Changes to a minibinder against GutQ

A leucine in a loop near the C-terminus marked the modelled binding site on GutQ, an arabinose 5-phosphate isomerase from Pseudomonadota. Side chains from neighbouring strands of a 94-residue minibinder converged on it. All structures and binding outcomes here were computed predictions, and none was measured.

Target sequence: MRHGLNWRSGGEMTMSTLTTNRTIRDILLSPTDIPAMSARTLVKEALELMSAKRLGLACVIDDDGKLIGLFTDGDLRRLLLKSQKPISALFADDIITHARTEFTSVDRNMDIEEALKLLQDREIFDLPVLDENGRLEGVIHLHPALKELLVK

Starting binder sequence: SYNAIIKYKSKKGNEVKMYFKKGGQAMIEFEKGILDLIVLKLNKDGTWLLAVLTKARKLRLKTFKTKEEAVKFILSLLEDEEIKKLFYETIKKN

The predicted pose of the binder on its target:
């Protein structure tokens, strides 16, 4: 939905003209469609939700919806390789215990090409998208972002 | 939108879905093999962005000055001669 107003010039228009800004908002999965969870979610529950949503990251949010931690498939692999606990004990930990509190994020106005370069440069597969208050607005995933390069 | 969408399965069993826009922009989705997705996009400055994604989620971005250079690079990535020929003939038409 556009906020209206707009302008002027050529061709067609209503509002639009924002034609060429292919931004991540067009491919953004909402928090209800991604693995978003509270700090007290168990690791096992987080993995179940990641599997159900078919996404490789869990977003840990507080009561205000702010992103406070991120836990990825890579983080799980590193945890399993380093931990001396049996898997059943790891599964019973609160997810926040193992989530990273420092992570890369972007806002919904970022250009898709910039987002793809960031994913490539940081060798990551998913980016949380936050508003100016740090609240989780969604996640972008690499494959849909690439397909969006050609959608107009 | 796309001006052509082609789903093709070669005699070797390789299956692709190709999407073409007027002016030479294109996308190839691969069902099997190492590659997952190729995107060829025309930038505002007249250069051509090529994105190549593998099924191992490895992304490479490359920019070319001309469409011909980008197409030549894409052809070098396509190992199946039927798929290579189909892509070349279709992109040339656009």
């Amino acid at each position: 939905m556009r906020h209206g107003l707009n302008w002027r010039s050529g061709g067609e228009m209503t509002m639009s003209t924002l034609t060429t800004n292919r931004t991540i908002r067009d491919i953004l999965l909402s928090p209800t469609d991604i693995p978003a969870m509270s700090a007290r979610t168990l690791v096992k529950e987080a993995l179940e939700l990641m599997s159900a949503k078919r996404l490789g990251l869990a977003c840990v949010i507080d009561d205000d919806g702010k992103l406070i931690g991120l836990f990825t498939d890579g983080d799980l692999r590193r945890l399993l390789l380093k931990s001396q606990k049996p898997i059943s004990a790891l599964f019973a930990d609160d997810i926040i215990t193992h989530a990273r509190t420092e992570f890369t994020s972007v806002d919904r106005n970022m250009d898709i090409e910039e987002a793809l370069k960031l994913l490539q440069d940081r060798e990551i597969f998913d980016l949380p998208v936050l508003d100016e208050n740090g609240r989780l607005e969604g996640v972008i995933h690499l494959h849909p972002a690439l397909k969006e390069l050609l959608v107009k | 939108s796309y001006n052509a969408i082609i789903k093709y399965k070669s005699k070797k069993g390789n299956e692709v879905k190709m999407y073409f826009k007027k002016g030479g922009q294109a996308m190839i989705e691969f069902e099997k093999g190492i590659l997952d997705l190729i995107v060829l996009k025309l930038n505002k400055d007249g250069t051509w962005l090529l994105a190549v994604l593998t099924k191992a989620r490895k992304l490479r971005l490359k920019t070319f000055k001309t469409k011909e250079e980008a197409v030549k690079f894409i052809l070098s990535l396509l190992e199946d001669e039927e798929i290579k020929k189909l892509f070349y003939e279709t992109i040339k038409k656009n």

That leucine, target L150, lay against binder Q25, V39 and K41, while binder K21 hydrogen-bonded to its backbone. Binder L37, V39, L53, L59 and L61 covered a largely nonpolar helical surface that included target L116, L142, L146 and L149. Salt bridges joined binder E29, K41 and R57 to target K147, E113 and D126, respectively.

Design 1. L61Y, in strand 6, was disfavored by the calculation relative to the starting binder. Leucine had rested against target L116 and Q120, with a backbone hydrogen bond to Q120. Tyrosine reached target M13 and still touched Q120, but gave up L116 and the hydrogen bond. The pose shifted and binder L59 also left L116, suggesting that the larger ring fitted poorly here.

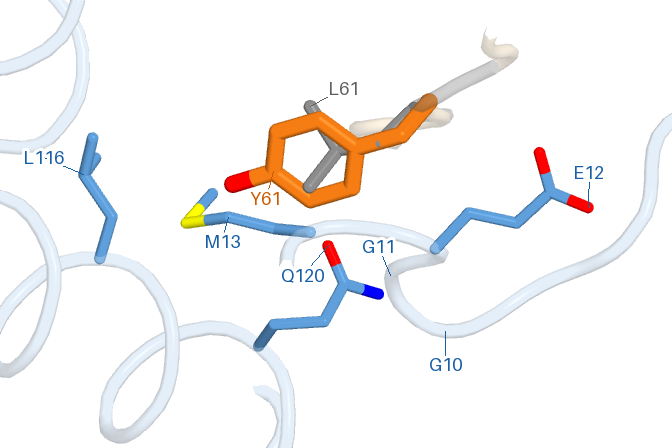
L61Y near target M13, L116 and Q120, with the old binder laid onto the new pose; old side chains are gray, new ones orange and target residues blue. Each close-up shows one of several predicted models, with close polar atoms joined by dashes; only those that persist from model to model count as bonds in the text.

Design 2. With N43R in strand 4, the modelled interface improved. Asparagine had made no lasting contact, whereas the longer, positively charged arginine formed a salt bridge with target E113. As the pose shifted, binder K41 gained a hydrogen bond to the backbone of target L149. The added charge pairing probably helped, and this design became the current lead.

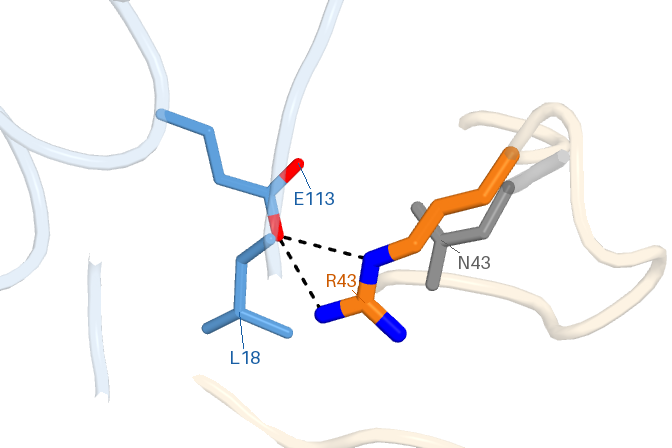
N43R beside target L18 and E113.

Design 3. L40V, L59F and T63L together left the predicted affinity about the same. In strand 6, phenylalanine kept the leucine's contacts with target Q120, L142 and L146 and added L116 in a shifted pose. Position 40 only grazed target L150 with either side chain, and position 63 stayed unengaged. The contacts did not explain why wider coverage brought no gain, and the changes were not kept.

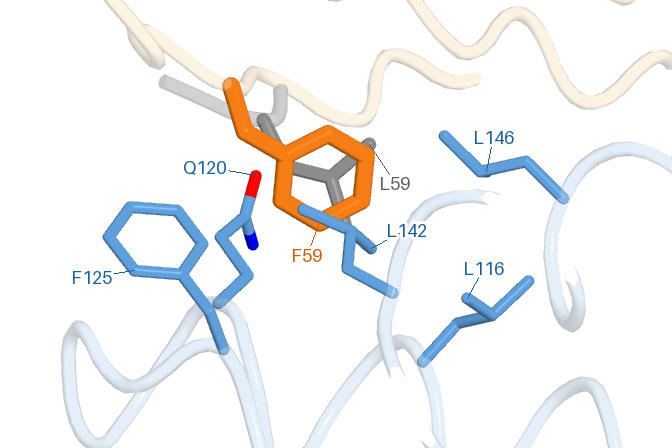
L59F among target L116, Q120, F125, L142 and L146.

Design 4. A26L in strand 3 and L49K in strand 5 were predicted to destabilize the complex severely. In the current lead, A26 had brushed target L150 and L49 had leaned on target E113. A lysine near that glutamate might seem attractive, but the variant could not be placed reliably on the target, and neither change could be blamed alone.

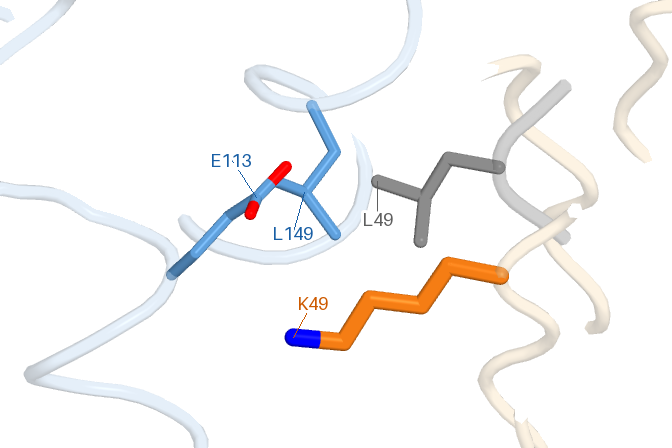
L49K with target E113 and L149.

Design 5. The calculation strongly disfavored K21W, R43H and L61Q in combination. No dependable pose emerged, so only the former contacts offered clues. Tryptophan replaced the lysine bonded to the backbone of target L150, and a shorter, mostly neutral histidine replaced the arginine paired with target E113. Glutamine added polarity where leucine had met target L116, K117 and Q120. Any of these could have contributed.

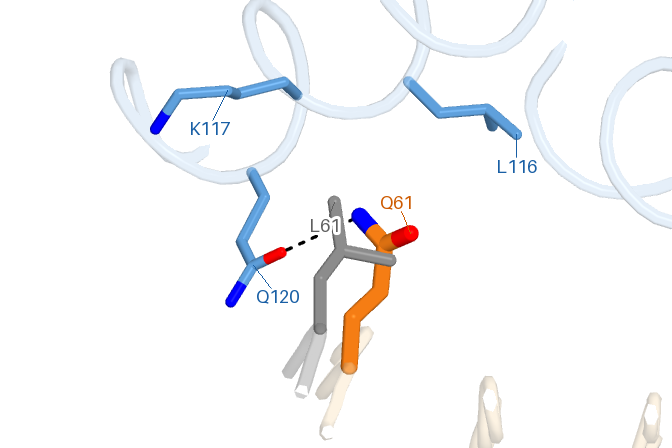
L61Q with target L116, K117 and Q120.

Design 6. L37I and L59F were expected to enhance affinity, and both entered the current lead. In strand 4, the branched isoleucine kept target L146 and traded H143 for K147. Phenylalanine again added target L116 to Q120, L142 and L146, a mostly nonpolar setting suited to a flat ring. Since L59F had brought no net gain with different partners in design 3, the credit belonged to the pair.

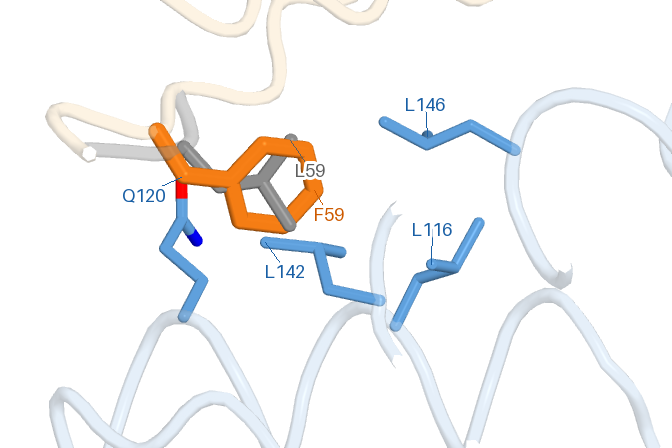
L59F amid target L116, Q120, L142 and L146.

Design 7. V16A, in strand 2, made no appreciable difference to the modelled interface. Neither valine nor alanine held a steady contact with the target, which plausibly explained why trimming this side chain mattered so little. The current lead kept valine.

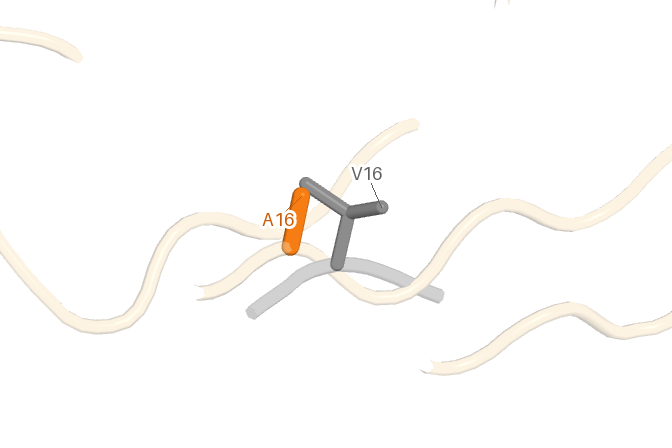
V16A, with no target residue close enough to be drawn.

Design 8. After M27V and K41N, the modelled interface deteriorated sharply. Methionine in strand 3 had lain along target K147, but valine met L150 instead. Lysine in strand 4 had spanned target L149 and L150, and asparagine retained only L150. Both replacements were shorter, so lost reach was a likely cause, although their effects were not separated.

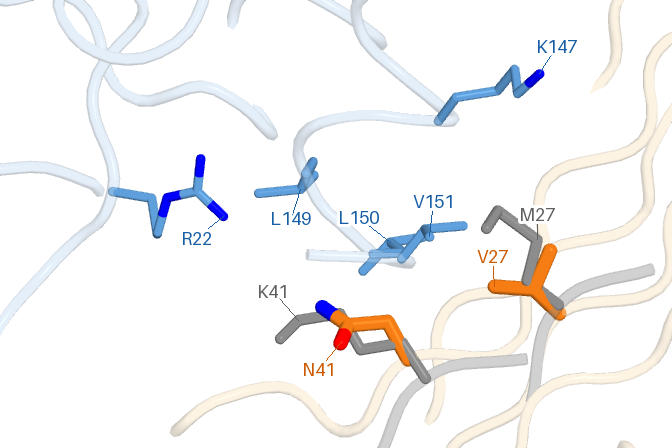
K41N and M27V near target K147, L149, L150 and V151.

Design 9. K21L, I37V and K44E were expected to reduce affinity. Leucine 21 still touched target L150 but had no amino group to donate a hydrogen bond to its backbone. Valine 37, a carbon smaller than isoleucine, lost target L146 and K147 and merely skimmed H143 as the pose shifted. Loop position 44 had no stable contact either way, making the other changes the likelier causes.

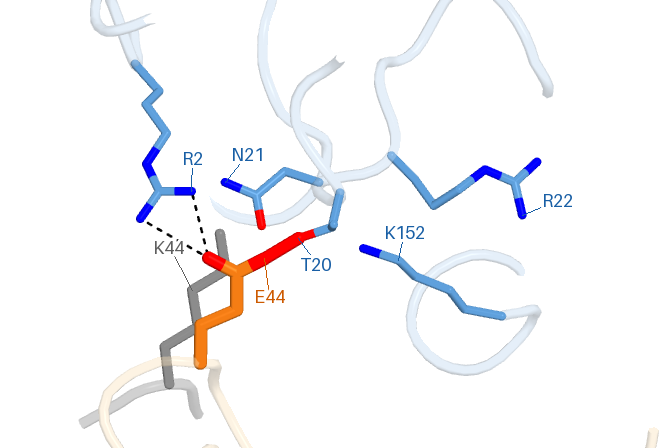
K44E with target R2, T20, N21, R22 and K152.

Design 10. F59W was predicted to destabilize the complex greatly. Tryptophan kept target L116, Q120 and L142 and reached L119, but let go of L146. Nearby, binder L61 lost both its contact with target K117 and its backbone hydrogen bond to Q120. A site that accommodated leucine and phenylalanine apparently could not take the larger indole without disturbing strand 6.

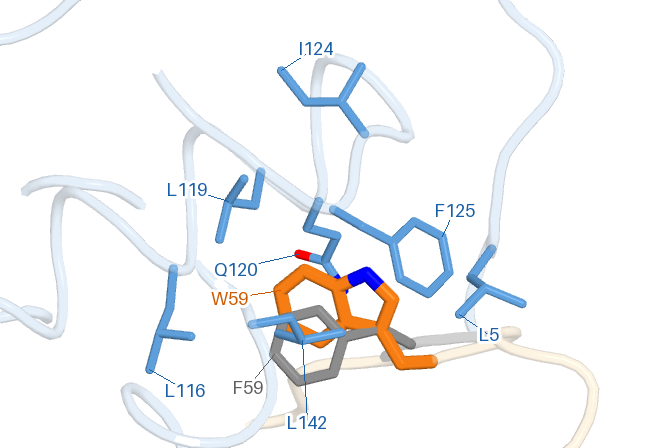
F59W near target L116, L119, Q120 and L142, with the old binder laid onto the new pose.

Design 11. M27V, D36N and A51F were heavily disfavored by the calculation. The binder adopted a different pose, in which position 27 had left target K147 and position 36 had lost its hydrogen bond to target H143. Valine 27 and phenylalanine 51 only glanced off target W7. Alanine 51 had sat just within reach of target L146, so a bulky ring there may have displaced the sheet, though this was not isolated.

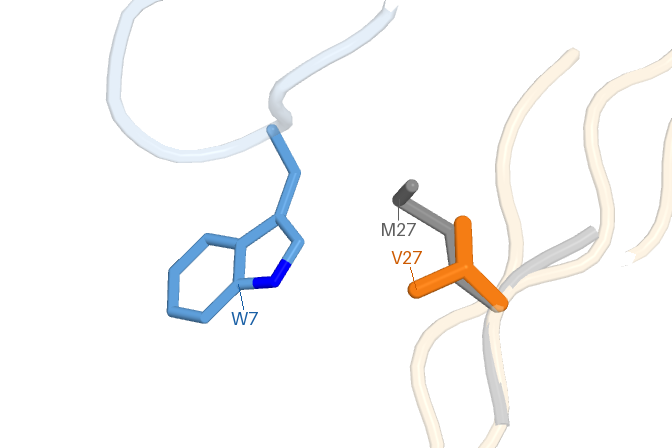
M27V and target W7, with the old binder laid onto the new pose.

Design 12. I37N, L40V and R57V were expected to reduce affinity substantially. The model found no convincing bound arrangement. Isoleucine 37 had covered target L146 and K147, arginine 57 had rested on target F125, and leucine 40 had scarcely reached target L150. L40V had been part of a neutral design earlier, so suspicion fell more on the polar asparagine or the shortened side chain at 57.

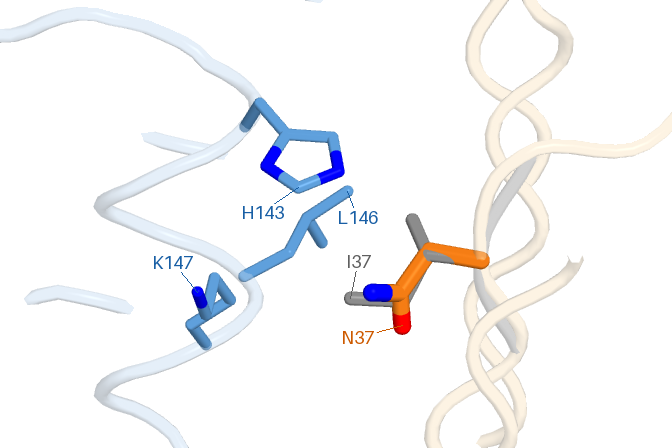
I37N near target H143, L146 and K147, with the variant laid onto the earlier design's pose.

Design 13. K44Y was neither favored nor disfavored by the calculation. The pose shifted, but tyrosine, like lysine before it, found no steady partner on the target. This loop position seemed to contribute little directly, and the change was not carried forward.

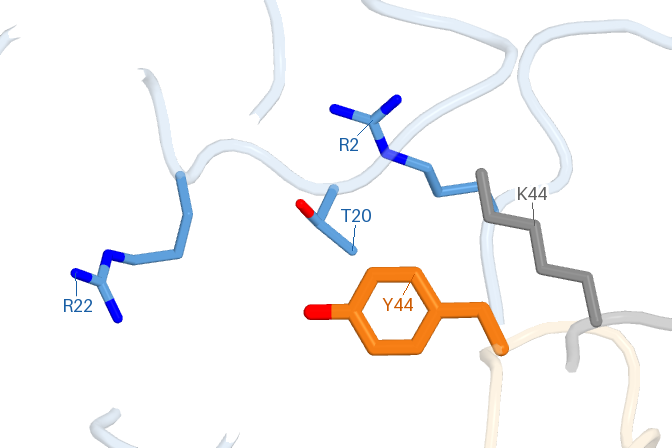
K44Y with target R2, T20 and R22.

Design 14. With Q25I in strand 3, the modelled interface deteriorated. Both side chains lay against target L150, and a nonpolar isoleucine might have seemed the more natural partner. However, the pose shifted, and binder K41 lost L150 while binder M27 picked it up. The branched side chain may have rearranged the fit around that leucine unfavorably.

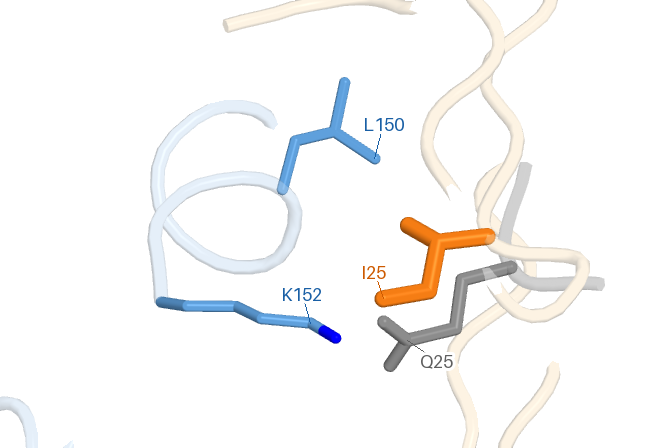
Q25I beside target L150 and K152.

Design 15. A26R, K62Y and T63L were predicted to stabilize the complex, giving a new current lead. Positions 62 and 63 of strand 6, previously without steady contacts, now met the target's N-terminal loop, tyrosine against N6 and leucine against W7. Arginine 26, like alanine, hardly reached target L150. Elsewhere, binder Y2 gained a hydrogen bond to the backbone of target K147, and binder R43 settled against E113. Covering the loop plausibly helped, but no single change could be credited, and T63L had made no such contact in design 3.

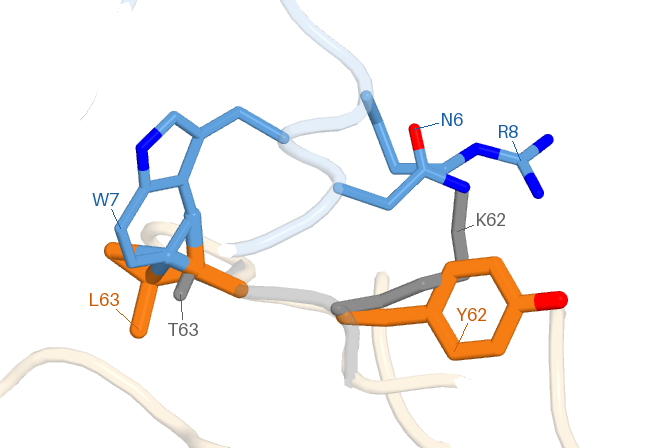
K62Y and T63L near target N6, W7 and R8, with the old binder laid onto the new pose.

Design 16. L63D and F73K left the computed stability of the complex essentially unchanged. Aspartate lost target W7 and came close to the like-charged target E113, while lysine in helix 1 gave up the phenylalanine's contact with target R8. These contacts looked poorer and did not explain the neutral result, though they suggested that neither lost contact was essential. The current lead stood.

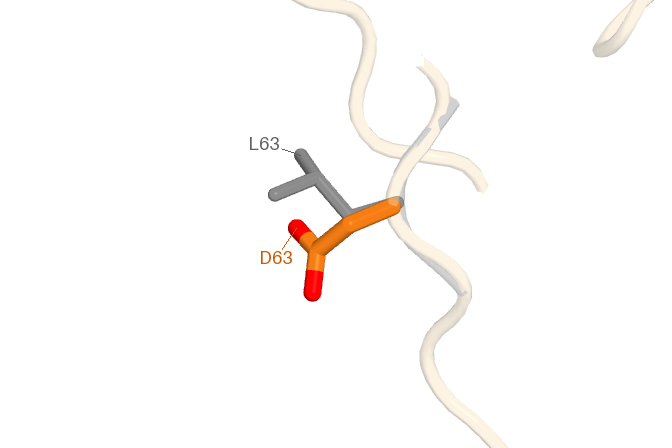
L63D with the old binder laid onto the new pose and no target residue close enough to be drawn.

Design 17. With E29F, K41L and R60H, the modelled interface deteriorated markedly. Phenylalanine 29 touched target K147 but could not replace the salt bridge. Leucine 41 kept target L149 while losing L150 and the salt bridge to E113, and position 60 remained marginal. Binder K21 and Q25 also stopped pressing against L150, and Y2 lost its hydrogen bond. A new contact between binder L63 and target L5 apparently could not offset these losses.

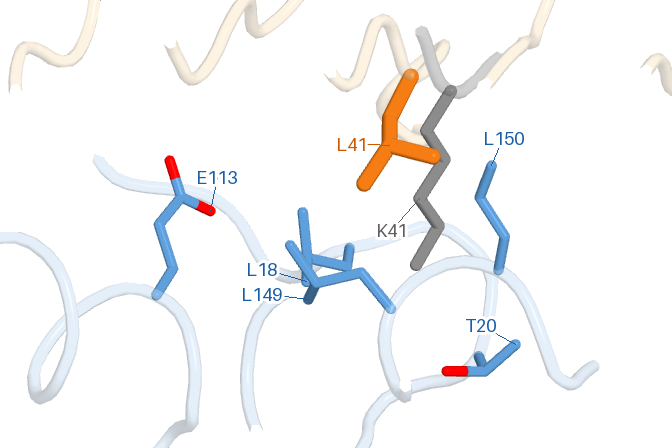
K41L with target L18, T20, E113, L149 and L150.

Design 18. I37H, L49N and A51M were predicted to destabilize the complex profoundly. No trustworthy pose was obtained. Polar side chains replaced the isoleucine over target L146 and K147 and the leucine beside target E113, while methionine added bulk where alanine had just reached L146. Lost nonpolar contact, crowding or both may have been responsible.

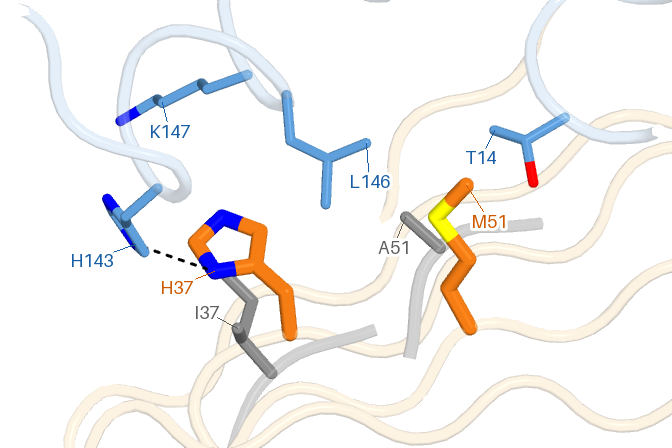
I37H and A51M near target T14, H143, L146 and K147.

Design 15 was the best overall. It carried A26R, L37I, N43R, L59F, K62Y and T63L, had a confidently predicted interface, and was strongly favored over the starting binder by the calculation.

Final binder sequence: SYNAIIKYKSKKGNEVKMYFKKGGQRMIEFEKGILDIIVLKLRKDGTWLLAVLTKARKFRLYLFKTKEEAVKFILSLLEDEEIKKLFYETIKKN

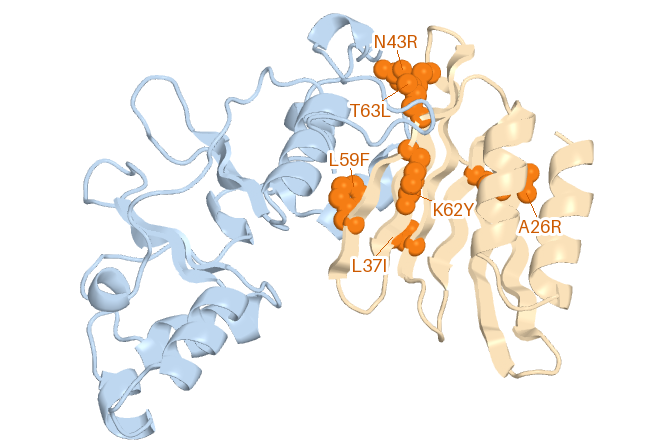
The final complex, with the target pale blue, the binder pale orange and side chains that differ from the start as orange spheres.

Overall, the predictions favored a binder sheet with a closely fitted nonpolar centre over target L116, L142, L146 and L149. I37, V39, L53, F59 and L61 supplied it, with L61 also making a backbone hydrogen bond to target Q120. Size appeared to matter: tryptophan at 59 and tyrosine at 61 were each disfavored alone, and each cost that bond. Designs with a smaller or polar residue at 37, a polar one at 49 or a bulky one at 51 also fared poorly, always alongside other changes.

Around that centre, the predictions favored long side chains with complementary charge or hydrogen bonding: K41 and R43 toward target E113, E29 toward target K147 with M27 lying alongside, and K21 and Q25 around target L150. Arginine at 43 was the only gain traced to a single change. The calculation disfavored isoleucine at 25, as well as combinations that shortened these side chains or removed their charges. Contacts from positions 62 and 63 to the target's N-terminal loop accompanied a predicted gain, although those from 63 and 73 appeared dispensable, and the single changes at 16 and 44 offered nothing.